The target is bacterial aspartate 1-decarboxylase: MAYRKMLKSKIHRACVTQADLDYEGSITISPELLKAANILPYEAVNVWNITAGTRFETYAITGEKGSTDICVNGAAAHLVTPGDLVIIASFTQILEEDCAAHEPTVVFVDQFNRLKEIRPERIGVKNKIPCSA

The starting binder is a 119-residue nanobody: EVQLVESGGGLVQPGRSLTLSCAASGFISRFNIMGWYRQAPGKQRELVAAIIVAYTNYADSVKGRFTISRDNAKNSIYLQMNSLRPEDTALYYCARWRSSRLDGEPDYWGQGTQVTVSS

Here is the predicted structure of the unmutated complex.
């Protein structure tokens, strides 16, 4: 049996609201977005900074309910600036025979990081929604 | 095409629990928003709960008492209603959204199942 590392979910074009060098390394994300993207507290995530072109791996921690903040904490804070647009991606191992039926979840947010839409990955969709910064 | 059939309604005493079921006869993706509405006599139909994938949303009046769940293998959703109150008395409708947008509206409805909470 072979496993393949497959995209599980992504939060698409979220706006970084805070970068905190003096906090323990993590990315703070609201419980609503974590649940929509099926990301657990302490789960490893990749952050792809569309604005700056940087990328890093960290782990998710739960922000306050209803908060629109996305805070990059710790040393990774050097890799972002508030106002940057990011993709927060999670991955999982899928048995090779199950991969054809696998549908990654894409979570879309508005310019204030509020949940807008949850759907599977779609080919050819181009949406550039600027963050209000 | 898609038919939604609710079941599980009835007469119950305040403080008791009831589980509503909704079975769909057509294909329902986990990315279709599914949910429950209710309409009390003389009132407008209101959203009670909705689910897409694992994300759930509830009306303020039922938070902490009601739980929506989904079983994709059975093509069904459920509403667990705990600590029922007389003001929960209503006709409960299962609904499906065509759009995956959370600000959309349902395009398919069931016939409804009556829930009556009285002493």
């Amino acid at each position: 049996m072979a496993y393949r590392k497959m995209l599980k979910s992504k939060i698409h074009r979220a706006c970084v609201t805070q970068a905190d060098l003096d906090y323990e390394g993590s990315i703070t994300i609201s419980p609503e977005l974590l649940k929509a993207a099926n990301i657990l507290p302490y789960e490893a995530v990749n952050v792809w900074n569309i604005t700056a072109g940087t990328r890093f791996e960290t782990y998710a921690i739960t922000g306050e309910k209803g908060s629109t903040d996305i805070c990059v904490n710790g040393a990774a804070a050097h890799l972002v600036t508030p106002g940057d647009l990011v993709i927060i991606a999670s991955f999982t191992q899928i048995l090779e025979e199950d991969c054809a039926a696998h549908e990654p979840t894409v979570v879309f947010v508005d310019q204030f990081n509020r949940l807008k839409e949850i759907r599977p990955e779609r080919i050819g969709v181009k949406n550039k929604i600027p963050c209000s910064a | 095409e898609v038919q939604l059939v609710e079941s599980g309604g009835g007469l119950v005493q305040p403080g008791r629990s009831l589980t509503l079921s909704c079975a769909a006869s057509g294909f329902i993706s986990r990315f279709n928003i599914m949910g429950w509405y209710r309409q009390a006599p003389g009132k407008q139909r209101e959203l009670v709960a909705a689910i897409i994938v694992a994300y759930t949303n509830y009306a303020d009046s039922v938070k902490g008492r009601f739980t929506i769940s989904r079983d994709n293998a059975k093509n069904s959703i459920y509403l667990q209603m705990n600590s029922l109150r007389p003001e929960d008395t209503a006709l409960y409708y299962c609904a499906r959204w065509r759009s995956s947008r959370l600000d959309g509206e349902p395009d398919y409805w069931g016939q409804g199942t009556q829930v009556t909470v009285s002493s």

The site spans a target helix carrying E32, K35 and A36, the stretch from E103 to T105, and residues L115 to P120, mostly strand. All three of the nanobody's CDR loops reach it. Numbering is sequential along each chain, with no antibody scheme. Every structure and binding outcome here is computed, and nothing is measured.

How does F31D+Y55S stack up against the starting design? In CDR1, F31 rests against target E103, T105, R119 and P120; in CDR2, Y55 lies against target E32, A36, L115 and I118. The mutant falls far behind in predicted binding and has no reliable pose. Trading two rings for small polar groups probably removes much buried surface, though neither change can be blamed alone.

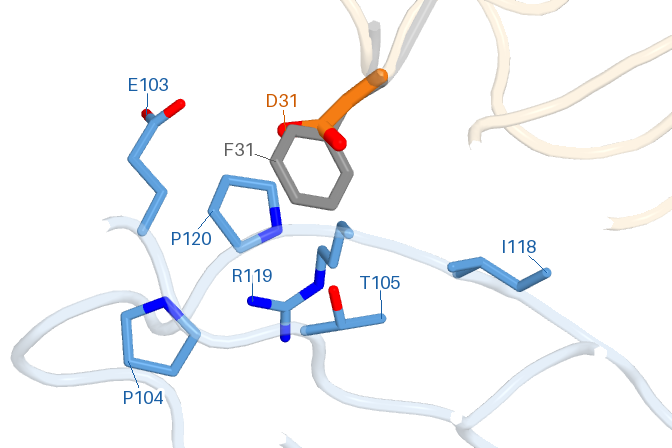
F31D overlaid on the earlier pose near target E103–T105 and I118–P120, with the old side chain gray, the new orange and target residues blue. Only one of the repeated predictions is pictured each time, with dashes for its possible hydrogen bonds; the text follows the consensus of the predictions, so the two can differ.

Is the interaction likely to be reinforced by F31M+L102Q? This pairs the same phenylalanine with CDR3's L102, which contacts target L115 and K116 and shares a backbone hydrogen bond with the latter. No, it is predicted to be badly undermined. No convincing pose emerges, perhaps because methionine lacks a flat ring and glutamine brings polarity to a greasy contact.

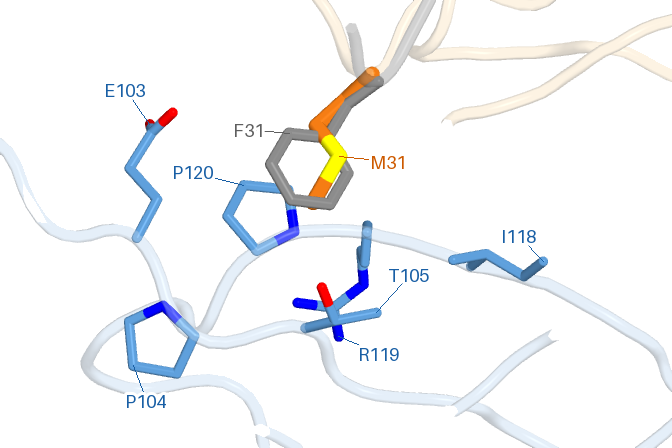
F31M overlaid on the earlier pose near target E103–T105 and I118–P120.

Does A54E weaken or strengthen the grip? A54, in CDR2, only grazes target K35. Neither: the predicted grip is essentially unchanged, and the starting design remains the incumbent. The glutamate brushes target K35 and N38 without forming a salt bridge, so its charge seems to go unused.

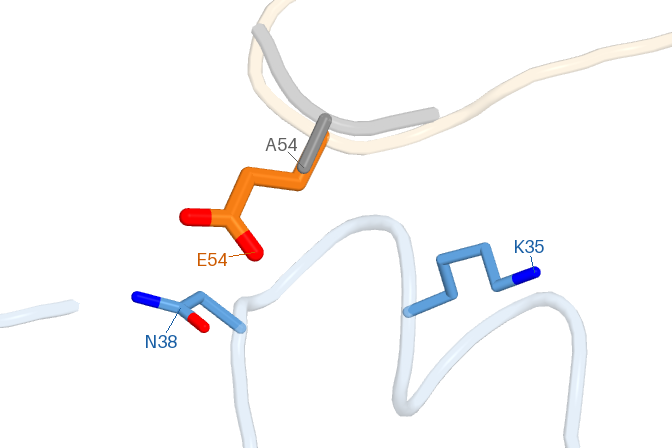
A54E beside target K35 and N38.

V53A: keep or toss? V53, also in CDR2, lightly touches target I118. Keep; predicted binding improves, making this mutant the incumbent. The alanine merely skims target T105 and I118, but binder A54 now meets target N38, and binder Y55 hydrogen-bonds to target E32. A smaller side chain may let its neighbours settle closer.

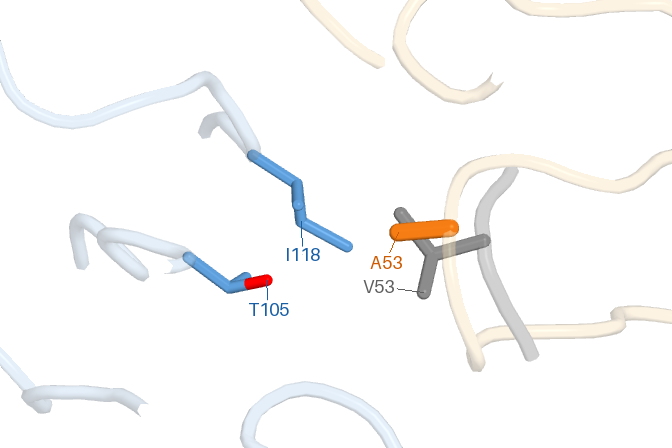
V53A beside target T105 and I118.

Should R30Q+Y55M keep, gain or lose binding? R30, in CDR1, hydrogen-bonds to the backbone of target E103, while Y55 bonds to target E32 and nestles between helix and strand. The mutant is expected to lose heavily. It cannot be placed with confidence, so contacts offer no explanation, though both changes remove hydrogen-bonding side chains.

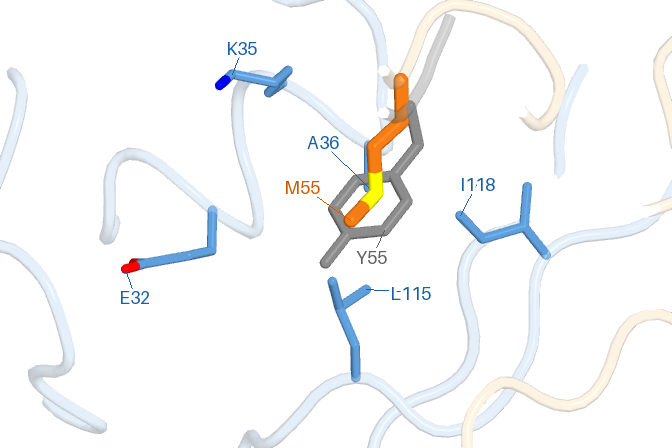
Y55M among target E32, K35, A36, L115 and I118.

How does F31I+I52L compare with the incumbent? F31 occupies its patch around target P120, and CDR2's I52 leans on target I118. It trails far behind in predicted binding, with no dependable pose. Both replacements are hydrophobic, which suggests that shape matters at one or both positions.

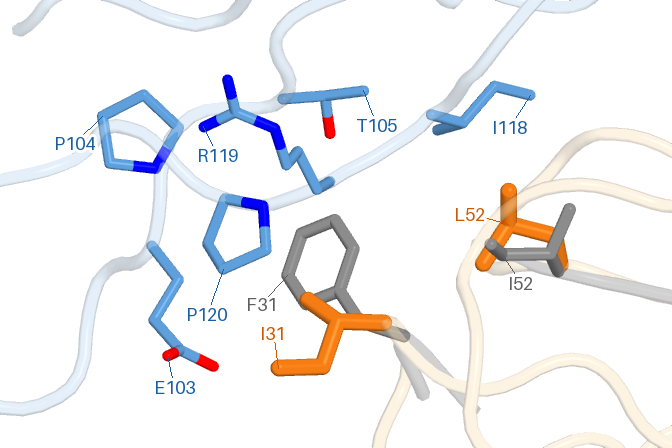
F31I+I52L overlaid on the earlier pose near target E103–T105 and I118–P120.

Is R101D likely to reinforce the interaction? R101, in CDR3, lies against target E117, close to the like charge of target K116. No, the modelled interaction is much weaker. The aspartate does form a salt bridge with target K116, but binder Y55 loses its hydrogen bond and packing with target E32. The local gain apparently costs more elsewhere.

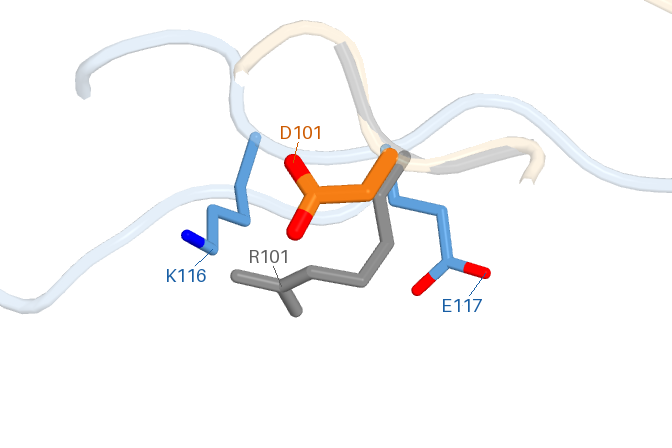
R101D beside target K116 and E117.

Does F31Y+S100L tighten or loosen the grip? It adds a hydroxyl to the ring contacting target P120 and its surroundings, and replaces CDR3's S100, which hydrogen-bonds to target E117. It greatly loosens the predicted grip, leaving no trustworthy pose. Crowding by the new hydroxyl, loss of the serine's bond, or both could be responsible.

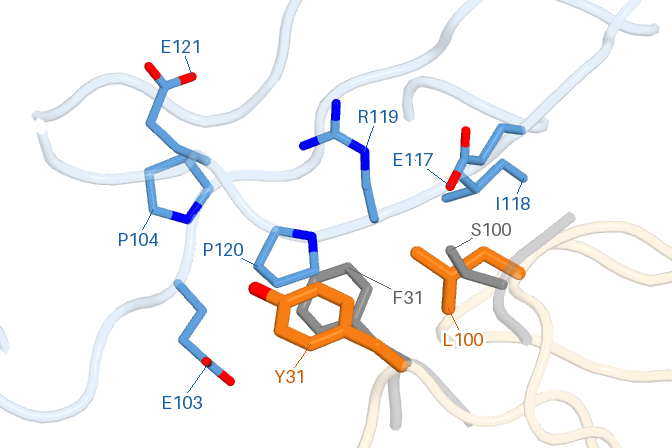
F31Y+S100L overlaid on the earlier pose near target E103, P104 and E117–E121.

R30K+I33L+S100F+G104S: keep or toss? R30 bonds to the backbone of target E103 and S100 to target E117, while I33 in CDR1 and G104 in CDR3 make no lasting contact. Keep; computed binding improves, and all four changes join the incumbent. F100 spreads across target E117, I118, R119 and P120. K30 only grazes target E103 and T105, and L33 and S104 have no stable partners. The ring's broad contact plausibly outweighs the lost hydrogen bonds, though this mutant does not isolate it.

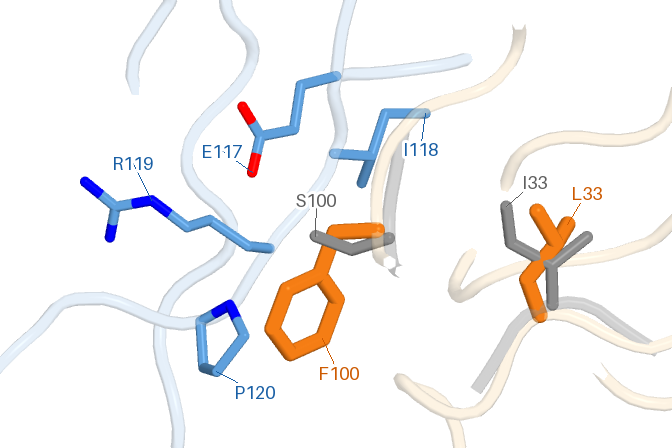
S100F and I33L, shown with target E117–P120.

Is T56D+N57K expected to keep, gain or lose binding? In CDR2, T56 brushes target K35, and N57 has no regular partner. The prediction is a gain, and both changes carry forward. D56 forms a salt bridge with target K35, while K57 stays unengaged. That charge pairing is the likeliest reason, although the changes are only tested together.

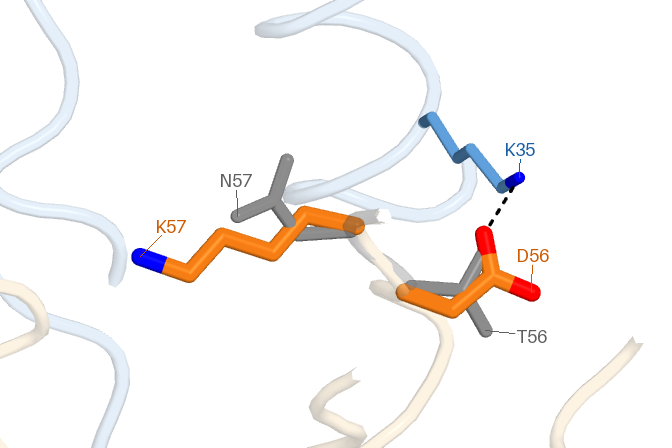
T56D+N57K, shown with target K35.

How does Y55N stack up against this incumbent? Y55 still hydrogen-bonds to target E32 and also contacts target A36, L115 and I118. The mutant lands far behind in predicted binding, without a settled pose. Asparagine can form hydrogen bonds, but is probably too short and polar to fill the tyrosine's place.

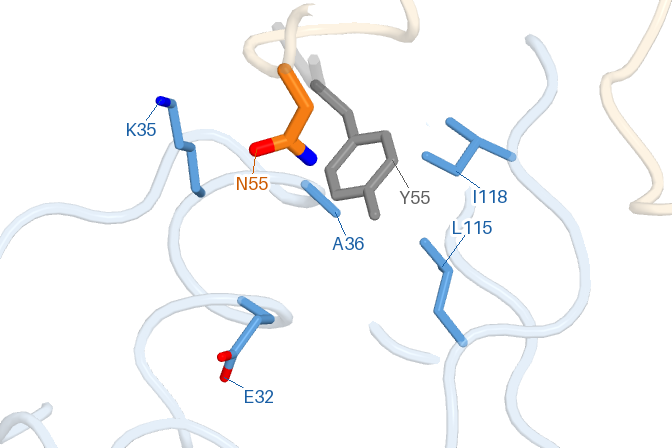
Y55N among target E32, K35, A36, L115 and I118.

Would A54L+Y55M reinforce the interaction? A54 rests on target N38, next to the tyrosine bridging helix and strand. No, it is predicted to undermine it severely. L54 keeps the contact with target N38, but M55 reaches only target K35 and A36. Binder F100 loses its packing and a backbone hydrogen bond with target I118. Binder F31 picks up target I118, and framework K63 escapes the like charge of target K65, evidently without compensating. The binder may be shifting for want of the tyrosine.

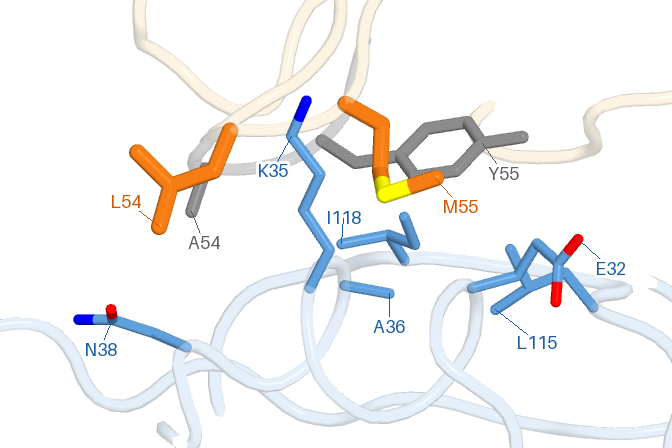
A54L+Y55M among target E32, K35, A36, N38, L115 and I118.

Does Y55S alone weaken or strengthen the grip? It retains a hydroxyl but removes the ring lying on target E32, A36, L115 and I118. It sharply weakens the modelled grip, and no clear pose remains. A hydroxyl seems of little use without the ring's reach and bulk.

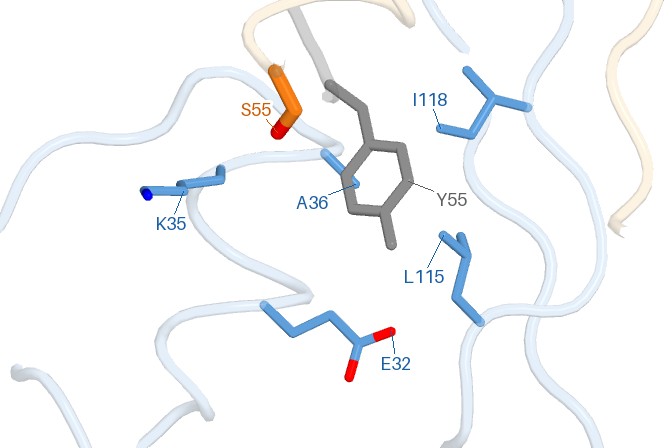
Y55S among target E32, K35, A36, L115 and I118.

K30R+D56E+S99T+F100T: keep or toss? K30 skims target E103, D56 pairs with target K35, and CDR3's S99 has no lasting contact. F100 covers target E117 to P120 and bonds backbone to backbone with target I118. Toss; predicted binding worsens. R30 grazes target E103 and T105, while E56 and T99 hold nothing steadily. T100 hydrogen-bonds to target E117 but lies against only E117 and R119. The lost salt bridge and reduced strand coverage may both contribute.

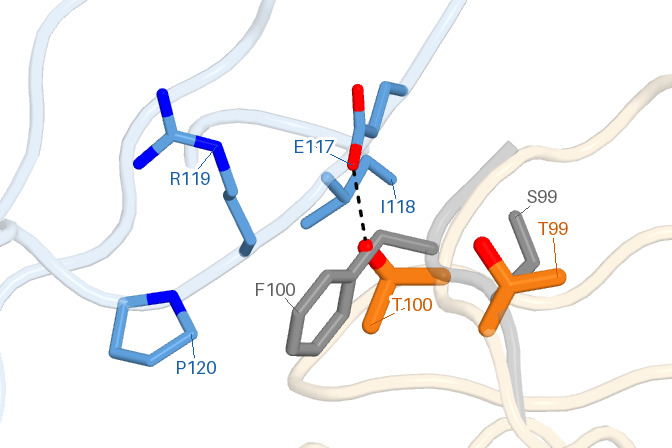
F100T and S99T, shown with target E117–P120.

Should F100L keep, gain or lose binding? Only the ring lying along target E117 to P120 is replaced. A large loss is predicted. Leucine still contacts target E117 and R119, but gives up I118, P120 and the backbone hydrogen bond. Hydrophobicity alone seems insufficient; the broad ring probably helps seat the loop against the strand.

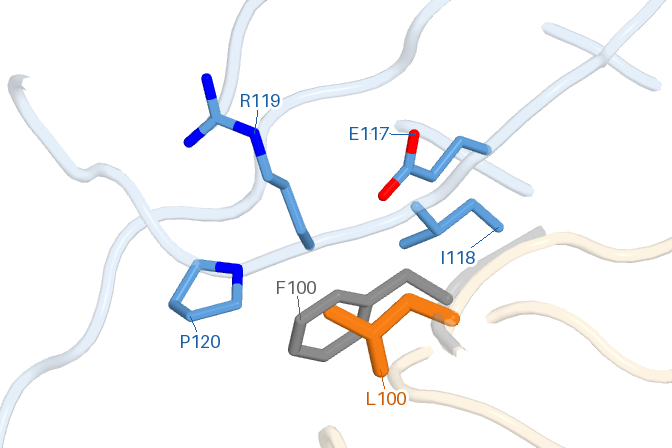
F100L beside target E117–P120.

The best design carries R30K+I33L+V53A+T56D+N57K+S100F+G104S. It is predicted to bind far better than the start, with moderate confidence in its modelled interface.

Its sequence is: EVQLVESGGGLVQPGRSLTLSCAASGFISKFNLMGWYRQAPGKQRELVAAIIAAYDKYADSVKGRFTISRDNAKNSIYLQMNSLRPEDTALYYCARWRSFRLDSEPDYWGQGTQVTVSS

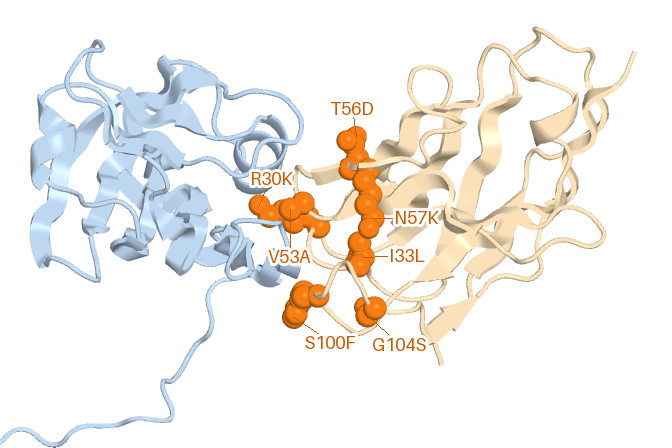
The whole final complex, with the target pale blue, the binder pale orange and side chains that differ from the start as orange spheres.

For this target, the predictions favor aromatic side chains at key binder positions. Single changes support tyrosine at 55, bridging helix and strand while bonding to target E32, and phenylalanine at 100, covering target E117 to P120. Phenylalanine at 31 also looks important, though it is only ever changed alongside other residues. Around these, the favored binder has a small residue at 53, aspartate at 56 facing target K35, and hydrophobic I52 and L102 against the target's L115 to I118 stretch. The predictions argue against swapping the rings for smaller or aliphatic side chains, and against turning binder R101 into aspartate, even though that gains a salt bridge.